# Shaping a nanobody to a Trueperella helix-turn-helix protein

The site on this target, a helix-turn-helix domain-containing protein from Trueperella, posed a problem of mixed chemistry. Its largely helical surface put aromatic rings and small side chains right beside acidic and basic ones. A binder had to cover the greasy parts while leaving the charges either paired or in contact with water.

Target sequence (possibly one domain of the protein): MKKTTNRHWRYSVKLASNEAFRTFLDFRGMSYRELAEKAGCSKALIGFLAAGKVTHTSDSIAKGIAKALDVPLGALFLPEVSTVSQVSSGKVSAS

Starting nanobody (VHH): QVQLQESGGGLVQPGGSLTLSCAASGYTSSIYGMGWFRQAPGKENEGVAAILTSTGIATYADSVKGRFTISRDNAKDTVYLRMNSLKPEDTAIYYCASLSRTPDPYGDKKYWGQGTQVTVSS

This is the structural model for those sequences.
Amino acid sequence: MKKTTNRHWRYSVKLASNEAFRTFLDFRGMSYRELAEKAGCSKALIGFLAAGKVTHTSDSIAKGIAKALDVPLGALFLPEVSTVSQVSSGKVSAS
Amino acid sequence: QVQLQESGGGLVQPGGSLTLSCAASGYTSSIYGMGWFRQAPGKENEGVAAILTSTGIATYADSVKGRFTISRDNAKDTVYLRMNSLKPEDTAIYYCASLSRTPDPYGDKKYWGQGTQVTVSS
Repeated sequence: MKKTTNRHWRYSVKLASNEAFRTFLDFRGMSYRELAEKAGCSKALIGFLAAGKVTHTSDSIAKGIAKALDVPLGALFLPEVSTVSQVSSGKVSAS
Repeated sequence: QVQLQESGGGLVQPGGSLTLSCAASGYTSSIYGMGWFRQAPGKENEGVAAILTSTGIATYADSVKGRFTISRDNAKDTVYLRMNSLKPEDTAIYYCASLSRTPDPYGDKKYWGQGTQVTVSS
């Protein structure tokens, strides 16, 4: 059986819920700009994540977001288990 | 429109317990998150605990972890904050808040309750 999990999962994590993200952001009282600055990303990315228009980001940005919101990484983001060569590797859970 | 009504505040000795309730009414099907915030005299409003209505996943301020528990009764649109091992530093007005979807994609609405006083004093 060929292992279809891949080495690329380190670069991509999926936001579990944009409503969860908005809830925790509101809980901390941060603007999108404040969070973007702390997480080292653009304000536009924060807005897209909050609206559910983007569901994936880098591990680095996801860690920055979780730290800024003071929640465990796993409370907001799930590792994307995918394969480099098969159905999973090129398939981004865009929704 | 969503209305929130808190109850359960009061005076308690250090080490005591209280449970706050927040009943939501109105268009409650739109609510996706609920939580508790508090404001002590001379301090900024701070988040205490929040819970997602869909999954029940919760988050807490560091100062209350292990002592406070937020929970939700799905059938009654009510969230609770069980506060154990209360300290004088927990003295504050506690506010319930909710987040609701709206048809406007940028127009999610936050609602606040009126607040309930919790006083922890010997």

All structures and effects on binding described here came from computational prediction, not from bench experiments. Numbering is sequential along each chain and follows no antibody scheme.

In the starting model, the binder's CDR2 and framework covered target A20, T23, F24, F27 and V71. CDR3 formed salt bridges to target E19, R22 and D26, with CDR1 alongside. Each candidate carried one swap in the binder and was compared with the baseline, meaning the best design up to that point.

## 1. A50F

Binder A50, in CDR2, rested against the ring of target F27. The prediction was that A50F should make binding much weaker. The model could no longer place the nanobody reliably, so the new contacts were unknown. Two aromatic rings can stack well, but a spot where a methyl group already reached the target probably had no room for a phenyl. A50 stayed.

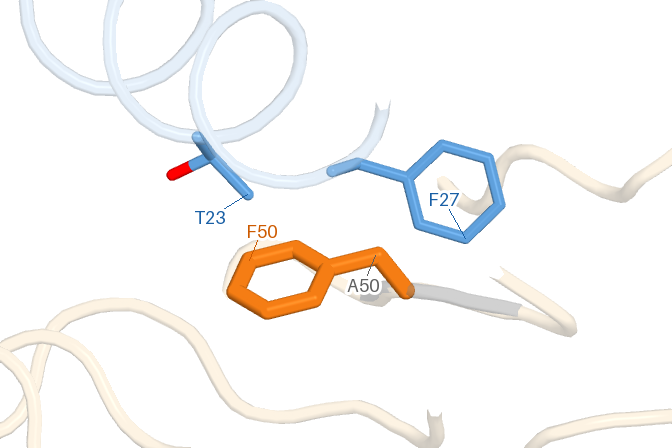
A50F overlaid on the earlier pose near target T23 and F27, with the old side chain in gray, the new one in orange and target residues in blue. Throughout, dashed lines are the polar contacts of just the one model drawn; the description keeps to bonds found in a majority of the models.

## 2. I57G

Binder I57, also in CDR2, only grazed target F24. Relative to the baseline, I57G was likely detrimental to binding. Glycine made no lasting contact with the target. Losing so light a touch hardly explained the result, and the extra backbone freedom of glycine may also have loosened the loop. The swap was dropped.

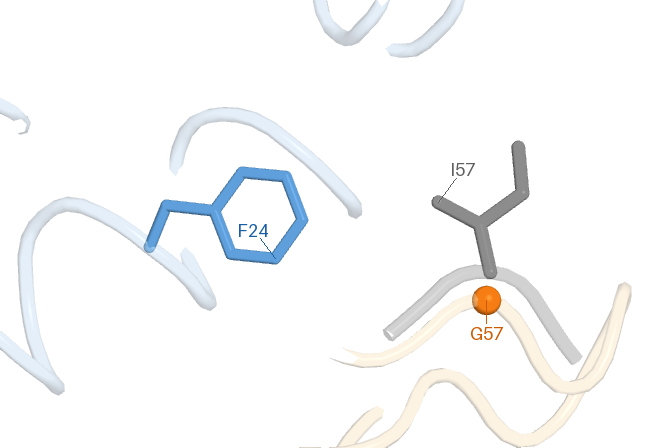
I57G beside target F24.

## 3. S100T

Binder S100, in CDR3, had no consistent contact with the target. With S100T introduced, the model pointed to tighter binding. Threonine did not engage the target either, so contacts could not explain the gain. Its branched side chain may have steadied the loop between L99 and R101, both of which did reach the target. S100T entered the baseline.

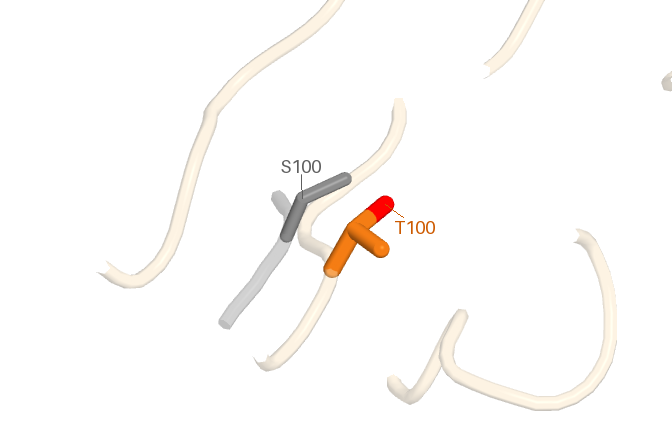
S100T, with no target residue near enough to be drawn.

## 4. L99V

Binder L99, in CDR3, lay against target T23 and D26. Introducing L99V sharply decreased the predicted affinity. Valine only brushed T23 and no longer reached D26. It is hydrophobic like leucine but one carbon shorter, which suggested that this position needed length to span the gap to the helix. Leucine was retained.

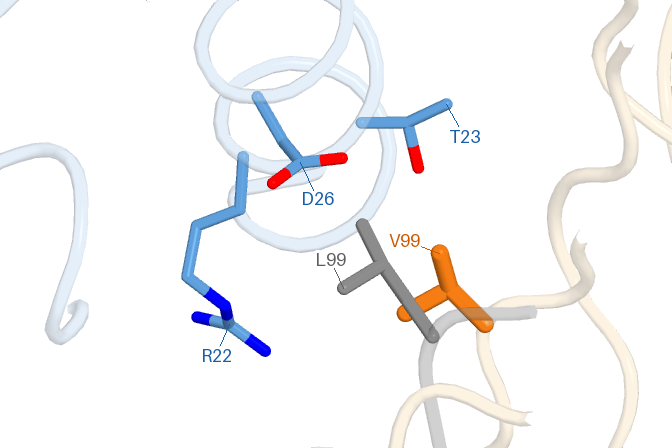
L99V with target R22, T23 and D26.

## 5. L52F

Binder L52, in CDR2, sat on a patch formed by target A20, T23 and F24. In the model, L52F strongly disfavored binding. No trustworthy arrangement of the complex emerged. Phenylalanine kept the hydrophobic character, so the likelier problem was a broad, rigid ring that could not fit where leucine had. The baseline was unchanged.

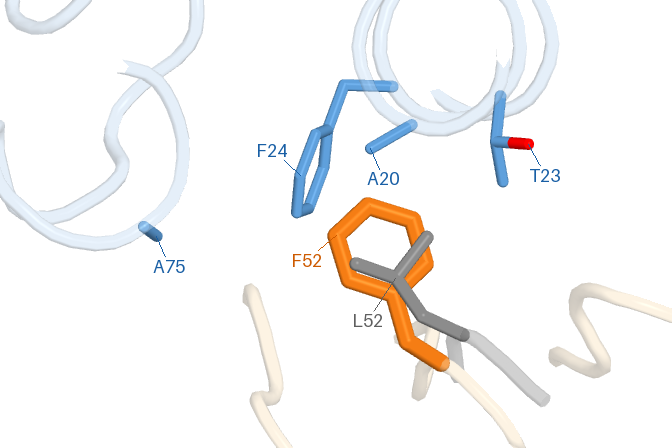
L52F among target A20, T23, F24 and A75.

## 6. L52R

L52R replaced the same leucine, over target A20, T23 and F24, with a long, positively charged side chain. Its computed effect was a probable impairment, and a large one. The binder's placement again became uncertain. Target E19 was nearby in sequence, but the patch itself was uncharged, and arginine would plausibly have crowded it while burying a charge without a partner. L52 remained.

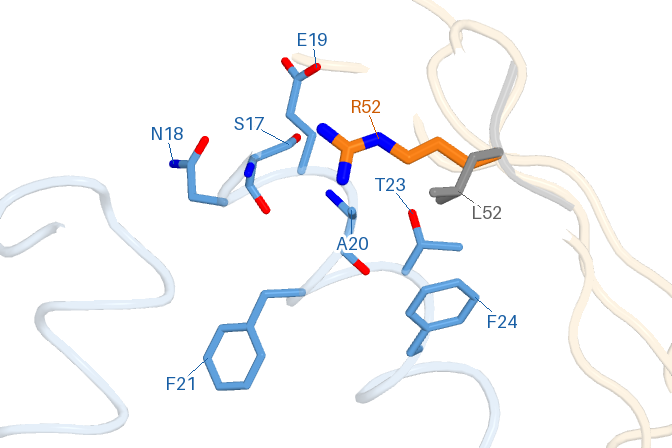
L52R overlaid on the earlier pose, with target residues including E19, A20, T23 and F24.

## 7. G33A

Binder G33, in CDR1, made only glancing contact with target T23. Adding G33A was expected to make binding tighter. The new methyl group settled against T23, turning a marginal touch into proper packing. It probably filled a small gap, and alanine may also have made the backbone less flexible. G33A was carried forward alongside S100T.

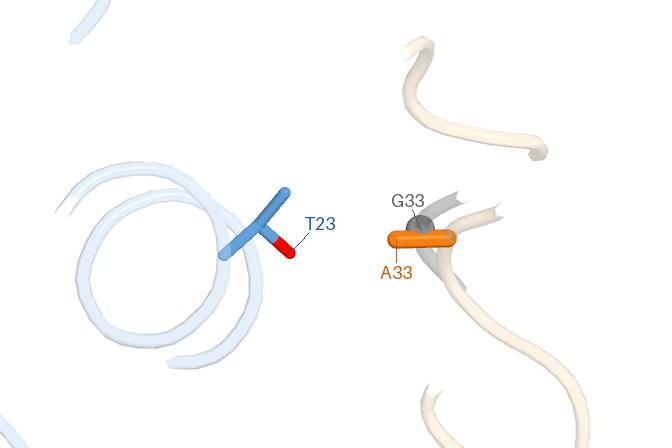
G33A next to target T23.

## 8. G107S

Binder G107, in CDR3, did not engage the target in any sustained way. G107S was likely neutral for binding, according to the prediction. Serine made no regular contact either, so its hydroxyl apparently had nothing on the target to bond with. The baseline kept its glycine.

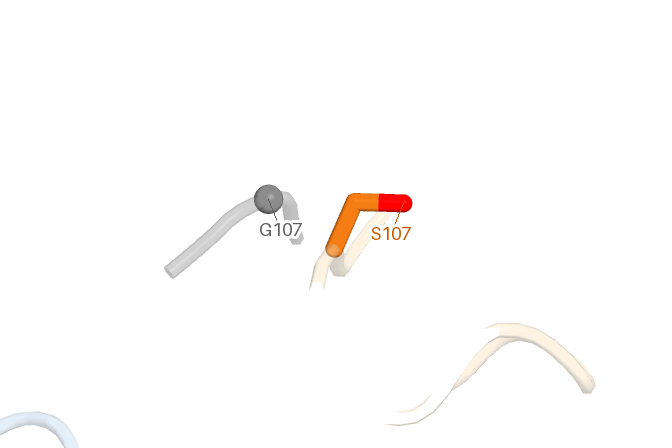
G107S, with no target residue within drawing range.

## 9. Y32E

Binder Y32, in CDR1, leaned on target E19 and hydrogen-bonded to target R22. When Y32E was introduced, the modelled result was far looser binding. The model gave no dependable structure for the complex. Glutamate might in principle have paired with R22, but the swap removed the ring and put a negative charge near E19, and either change could have outweighed that attraction. Y32 was kept.

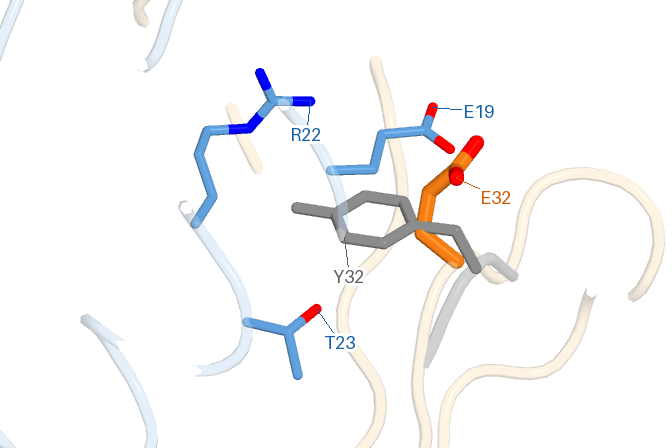
Y32E overlaid on the earlier pose near target E19, R22 and T23.

## 10. L52V

In the current baseline, binder L52 contacted target A20 and T23. Introducing L52V left the predicted affinity essentially unchanged. Valine covered both residues and also touched F24. Set beside the phenylalanine and arginine results, this suggested that the patch accepted compact aliphatic side chains but little extra bulk. With no clear gain, leucine stayed.

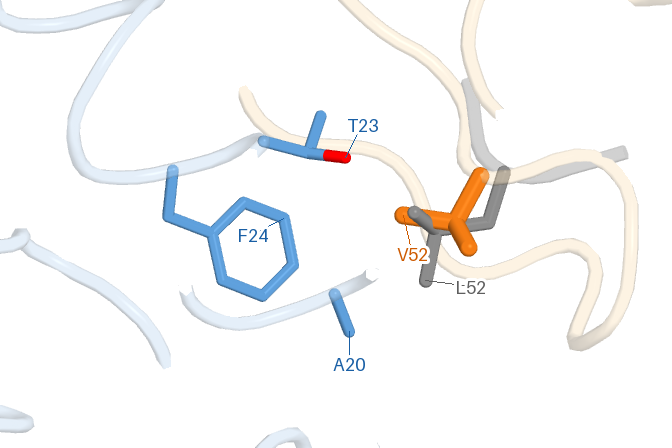
L52V against target A20, T23 and F24.

## 11. T59L

Binder T59, in CDR2, nestled against target F24 and F27 and hydrogen-bonded to R28. T59L was computed to disfavor binding. Leucine kept both aromatic contacts and reached target V71, but the bond to R28 disappeared. That lost bond, a poorer fit for the longer side chain, or both could have been responsible, and this candidate alone could not separate them. It was not adopted.

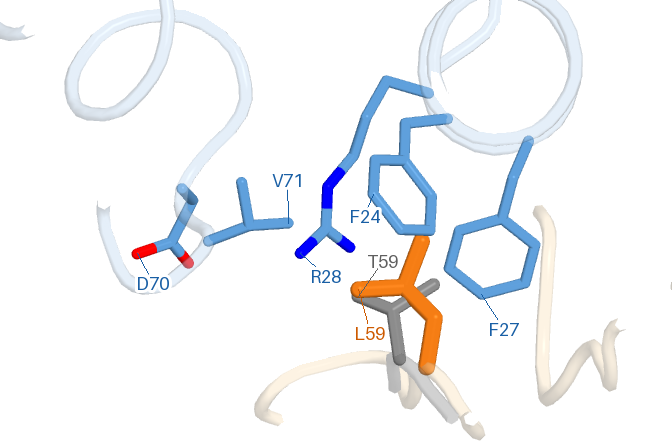
T59L with target F24, F27, R28, D70 and V71.

## 12. D108Y

Binder D108, in CDR3, formed a salt bridge with target R22. For D108Y, the prediction was a probable impairment. Tyrosine lay against R22, as aromatic rings often do with arginine, but the charge pairing was gone. At this spot, complementary charge seemed to be worth more than added surface. D108 was retained.

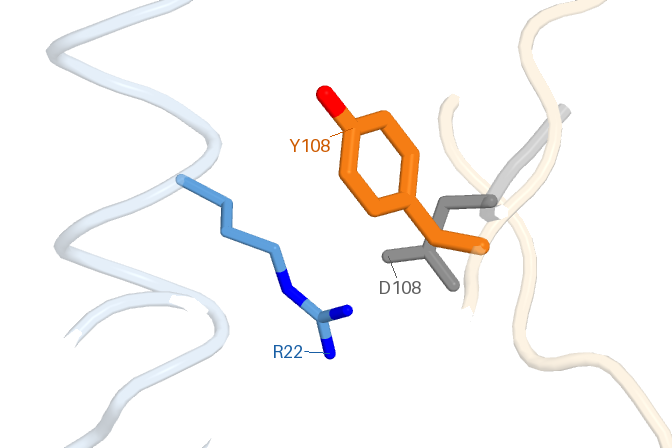
D108Y beside target R22.

## 13. A50T

A50T was a modest enlargement of the binder alanine that faced target F27. The model indicated that it should make binding much weaker. As with phenylalanine, the nanobody could not be positioned with any certainty. Threonine adds only a methyl and a hydroxyl, so the space seemed very tight, and burying the hydroxyl may have added a further cost. Alanine stayed.

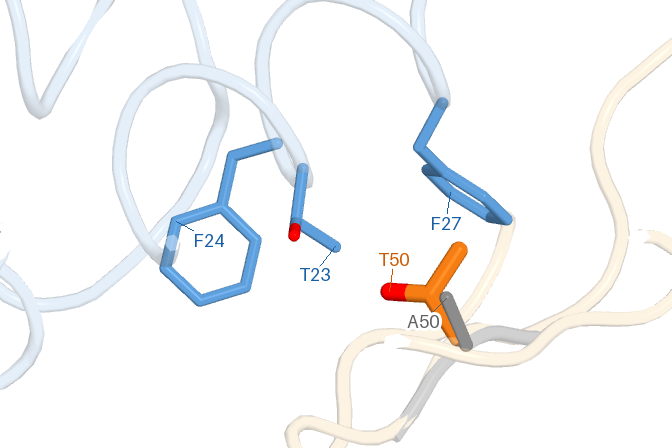
A50T overlaid on the earlier pose near target T23, F24 and F27.

## 14. L99Y

Binder L99 still lay across target T23 and D26. Relative to the baseline, L99Y was predicted to be beneficial for binding. Tyrosine preserved both contacts and added a hydrogen bond to D26. This agreed with the valine result: the position appeared to reward reach, and a polar tip suited the carboxylate at the far end. L99Y joined G33A and S100T in the baseline.

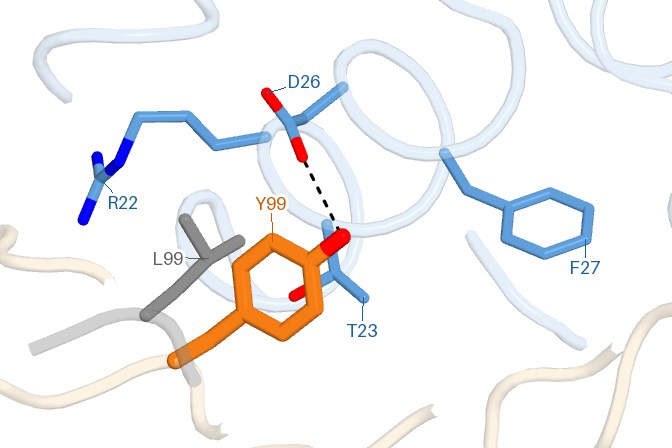
L99Y with target R22, T23, D26 and F27.

## 15. Y32E

Y32E was tried on the updated baseline, where binder Y32 still rested on target E19 but showed no hydrogen bond to R22. With this swap, the model showed much looser binding.

This time the contacts could be read, and glutamate held no stable one with the target. Binder T59 gained a contact with target V71, but binder R101 lost its salt bridge to E19, L52 came off T23, and K110 no longer lay against D26. Those scattered changes suggested that the whole binder had shifted, perhaps because a second acid near E19 was repelled and the supporting ring was gone. Tyrosine was kept.

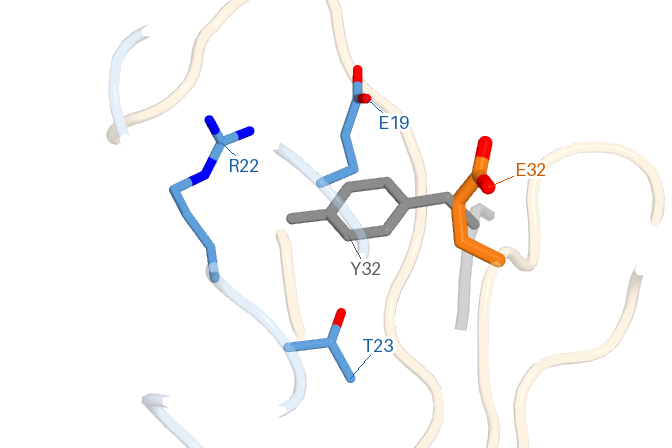
Y32E with target E19, R22 and T23.

## 16. T59V

T59V replaced the hydroxyl of binder T59 with a methyl, at a position that touched target F24 and F27 and hydrogen-bonded to R28. Introducing it left the computed affinity about the same. Valine kept the aromatic contacts, gained V71 and lost the R28 bond, just as leucine had. Since the two fared differently, the compact, beta-branched shape shared by valine and threonine probably mattered more than the bond itself. T59 stayed in the baseline.

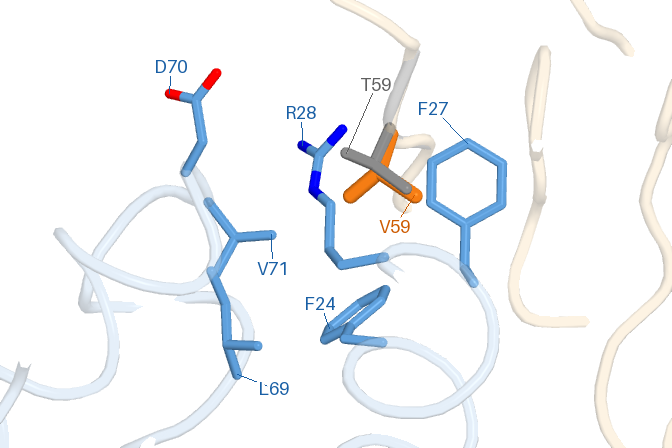
T59V with target residues including F24, F27, R28 and V71.

## 17. K110Q

Binder K110, in CDR3, lay along target D26 and formed a salt bridge with it. K110Q strongly disfavored binding in the prediction. Glutamine still hydrogen-bonded to D26, but both the charge pairing and the packing were lost. A shorter, neutral donor was apparently a poor substitute for lysine, even with Y99 also bonding to that aspartate. K110 was retained.

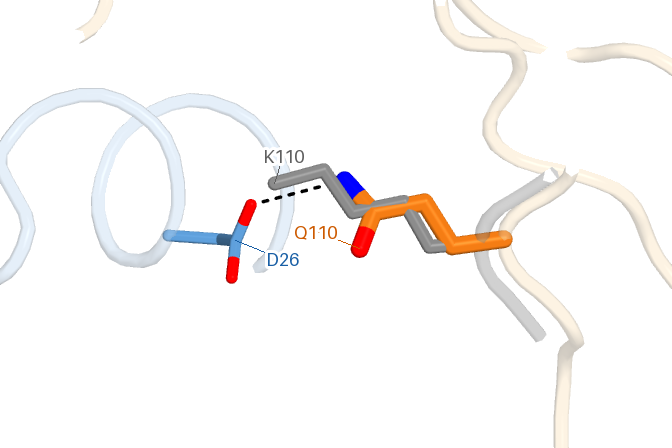
K110Q facing target D26.

## 18. I57G

I57G was revisited on a baseline in which binder I57 rested against target A75. The modelled verdict was a probable impairment. Glycine lost A75 and only skimmed F24. The swap had now fared poorly on both baselines, consistent with isoleucine supplying some hydrophobic cover, some loop stiffness, or both. Isoleucine stayed.

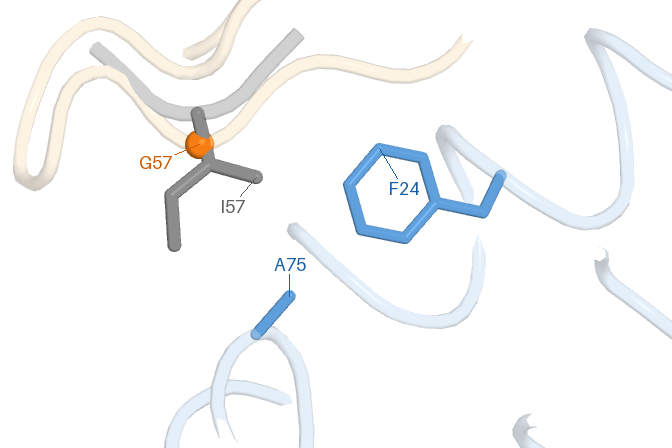
I57G near target F24 and A75.

## 19. T59F

T59F put an aromatic ring where binder T59 met target F24 and F27 and bonded to R28. It was expected to make binding weaker. Phenylalanine touched target T23 as well as F24 and F27, but the R28 bond vanished and binder L52 lost its contact with F24. The ring seemed to gain surface at a neighbor's expense, fitting the preference for a compact side chain suggested by leucine and valine. The swap was dropped.

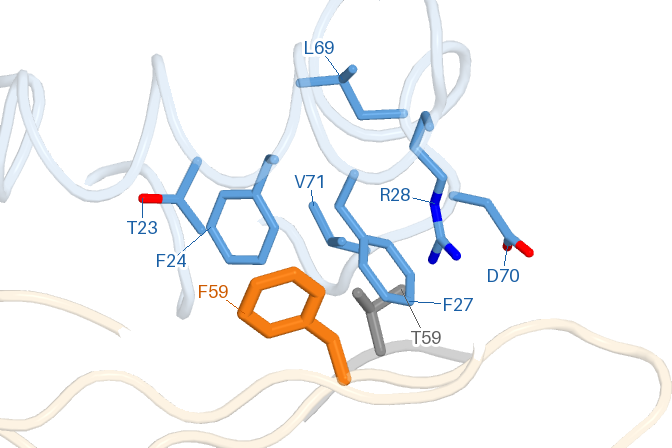
T59F with target residues including T23, F24, F27 and R28.

## The best design and what the target wanted

The best design was G33A/L99Y/S100T, with a confidently modelled interface and far better predicted binding than the starting nanobody.

Final sequence: QVQLQESGGGLVQPGGSLTLSCAASGYTSSIYAMGWFRQAPGKENEGVAAILTSTGIATYADSVKGRFTISRDNAKDTVYLRMNSLKPEDTAIYYCASYTRTPDPYGDKKYWGQGTQVTVSS

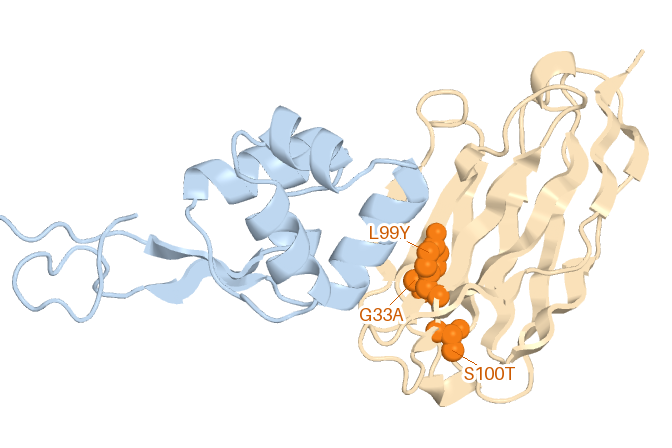
The whole final complex, with the target in pale blue, the binder in pale orange and the side chains that differ from the start as orange spheres.

Over the uncharged part of the site, the predictions favored small or compact side chains. That meant binder A33 against target T23, A50 against F27, leucine or valine at position 52 over A20, T23 and F24, and threonine or valine at position 59 against F24 and F27. Binder I57 covered target A75. Position 99 had room for more and did best with tyrosine, which spanned T23 and D26 and hydrogen-bonded to the latter. Threonine was preferred to serine at position 100, for reasons the contacts did not reveal.

Around the charged residues, the predictions favored keeping binder D108 paired with target R22, K110 with D26, and the ring of Y32 on E19. Other modelled contacts were never tested by a swap: binder R101 with target E19, F37 with F27, the Y60 backbone with R28, and K65 with D70, which also had the like-charged binder D62 nearby.

The changes to avoid, as far as the predictions went, were extra bulk at binder positions 50, 52 and 59, a shorter side chain at 99, glycine at 57, an acid at 32, and neutral replacements for the charges at 108 and 110.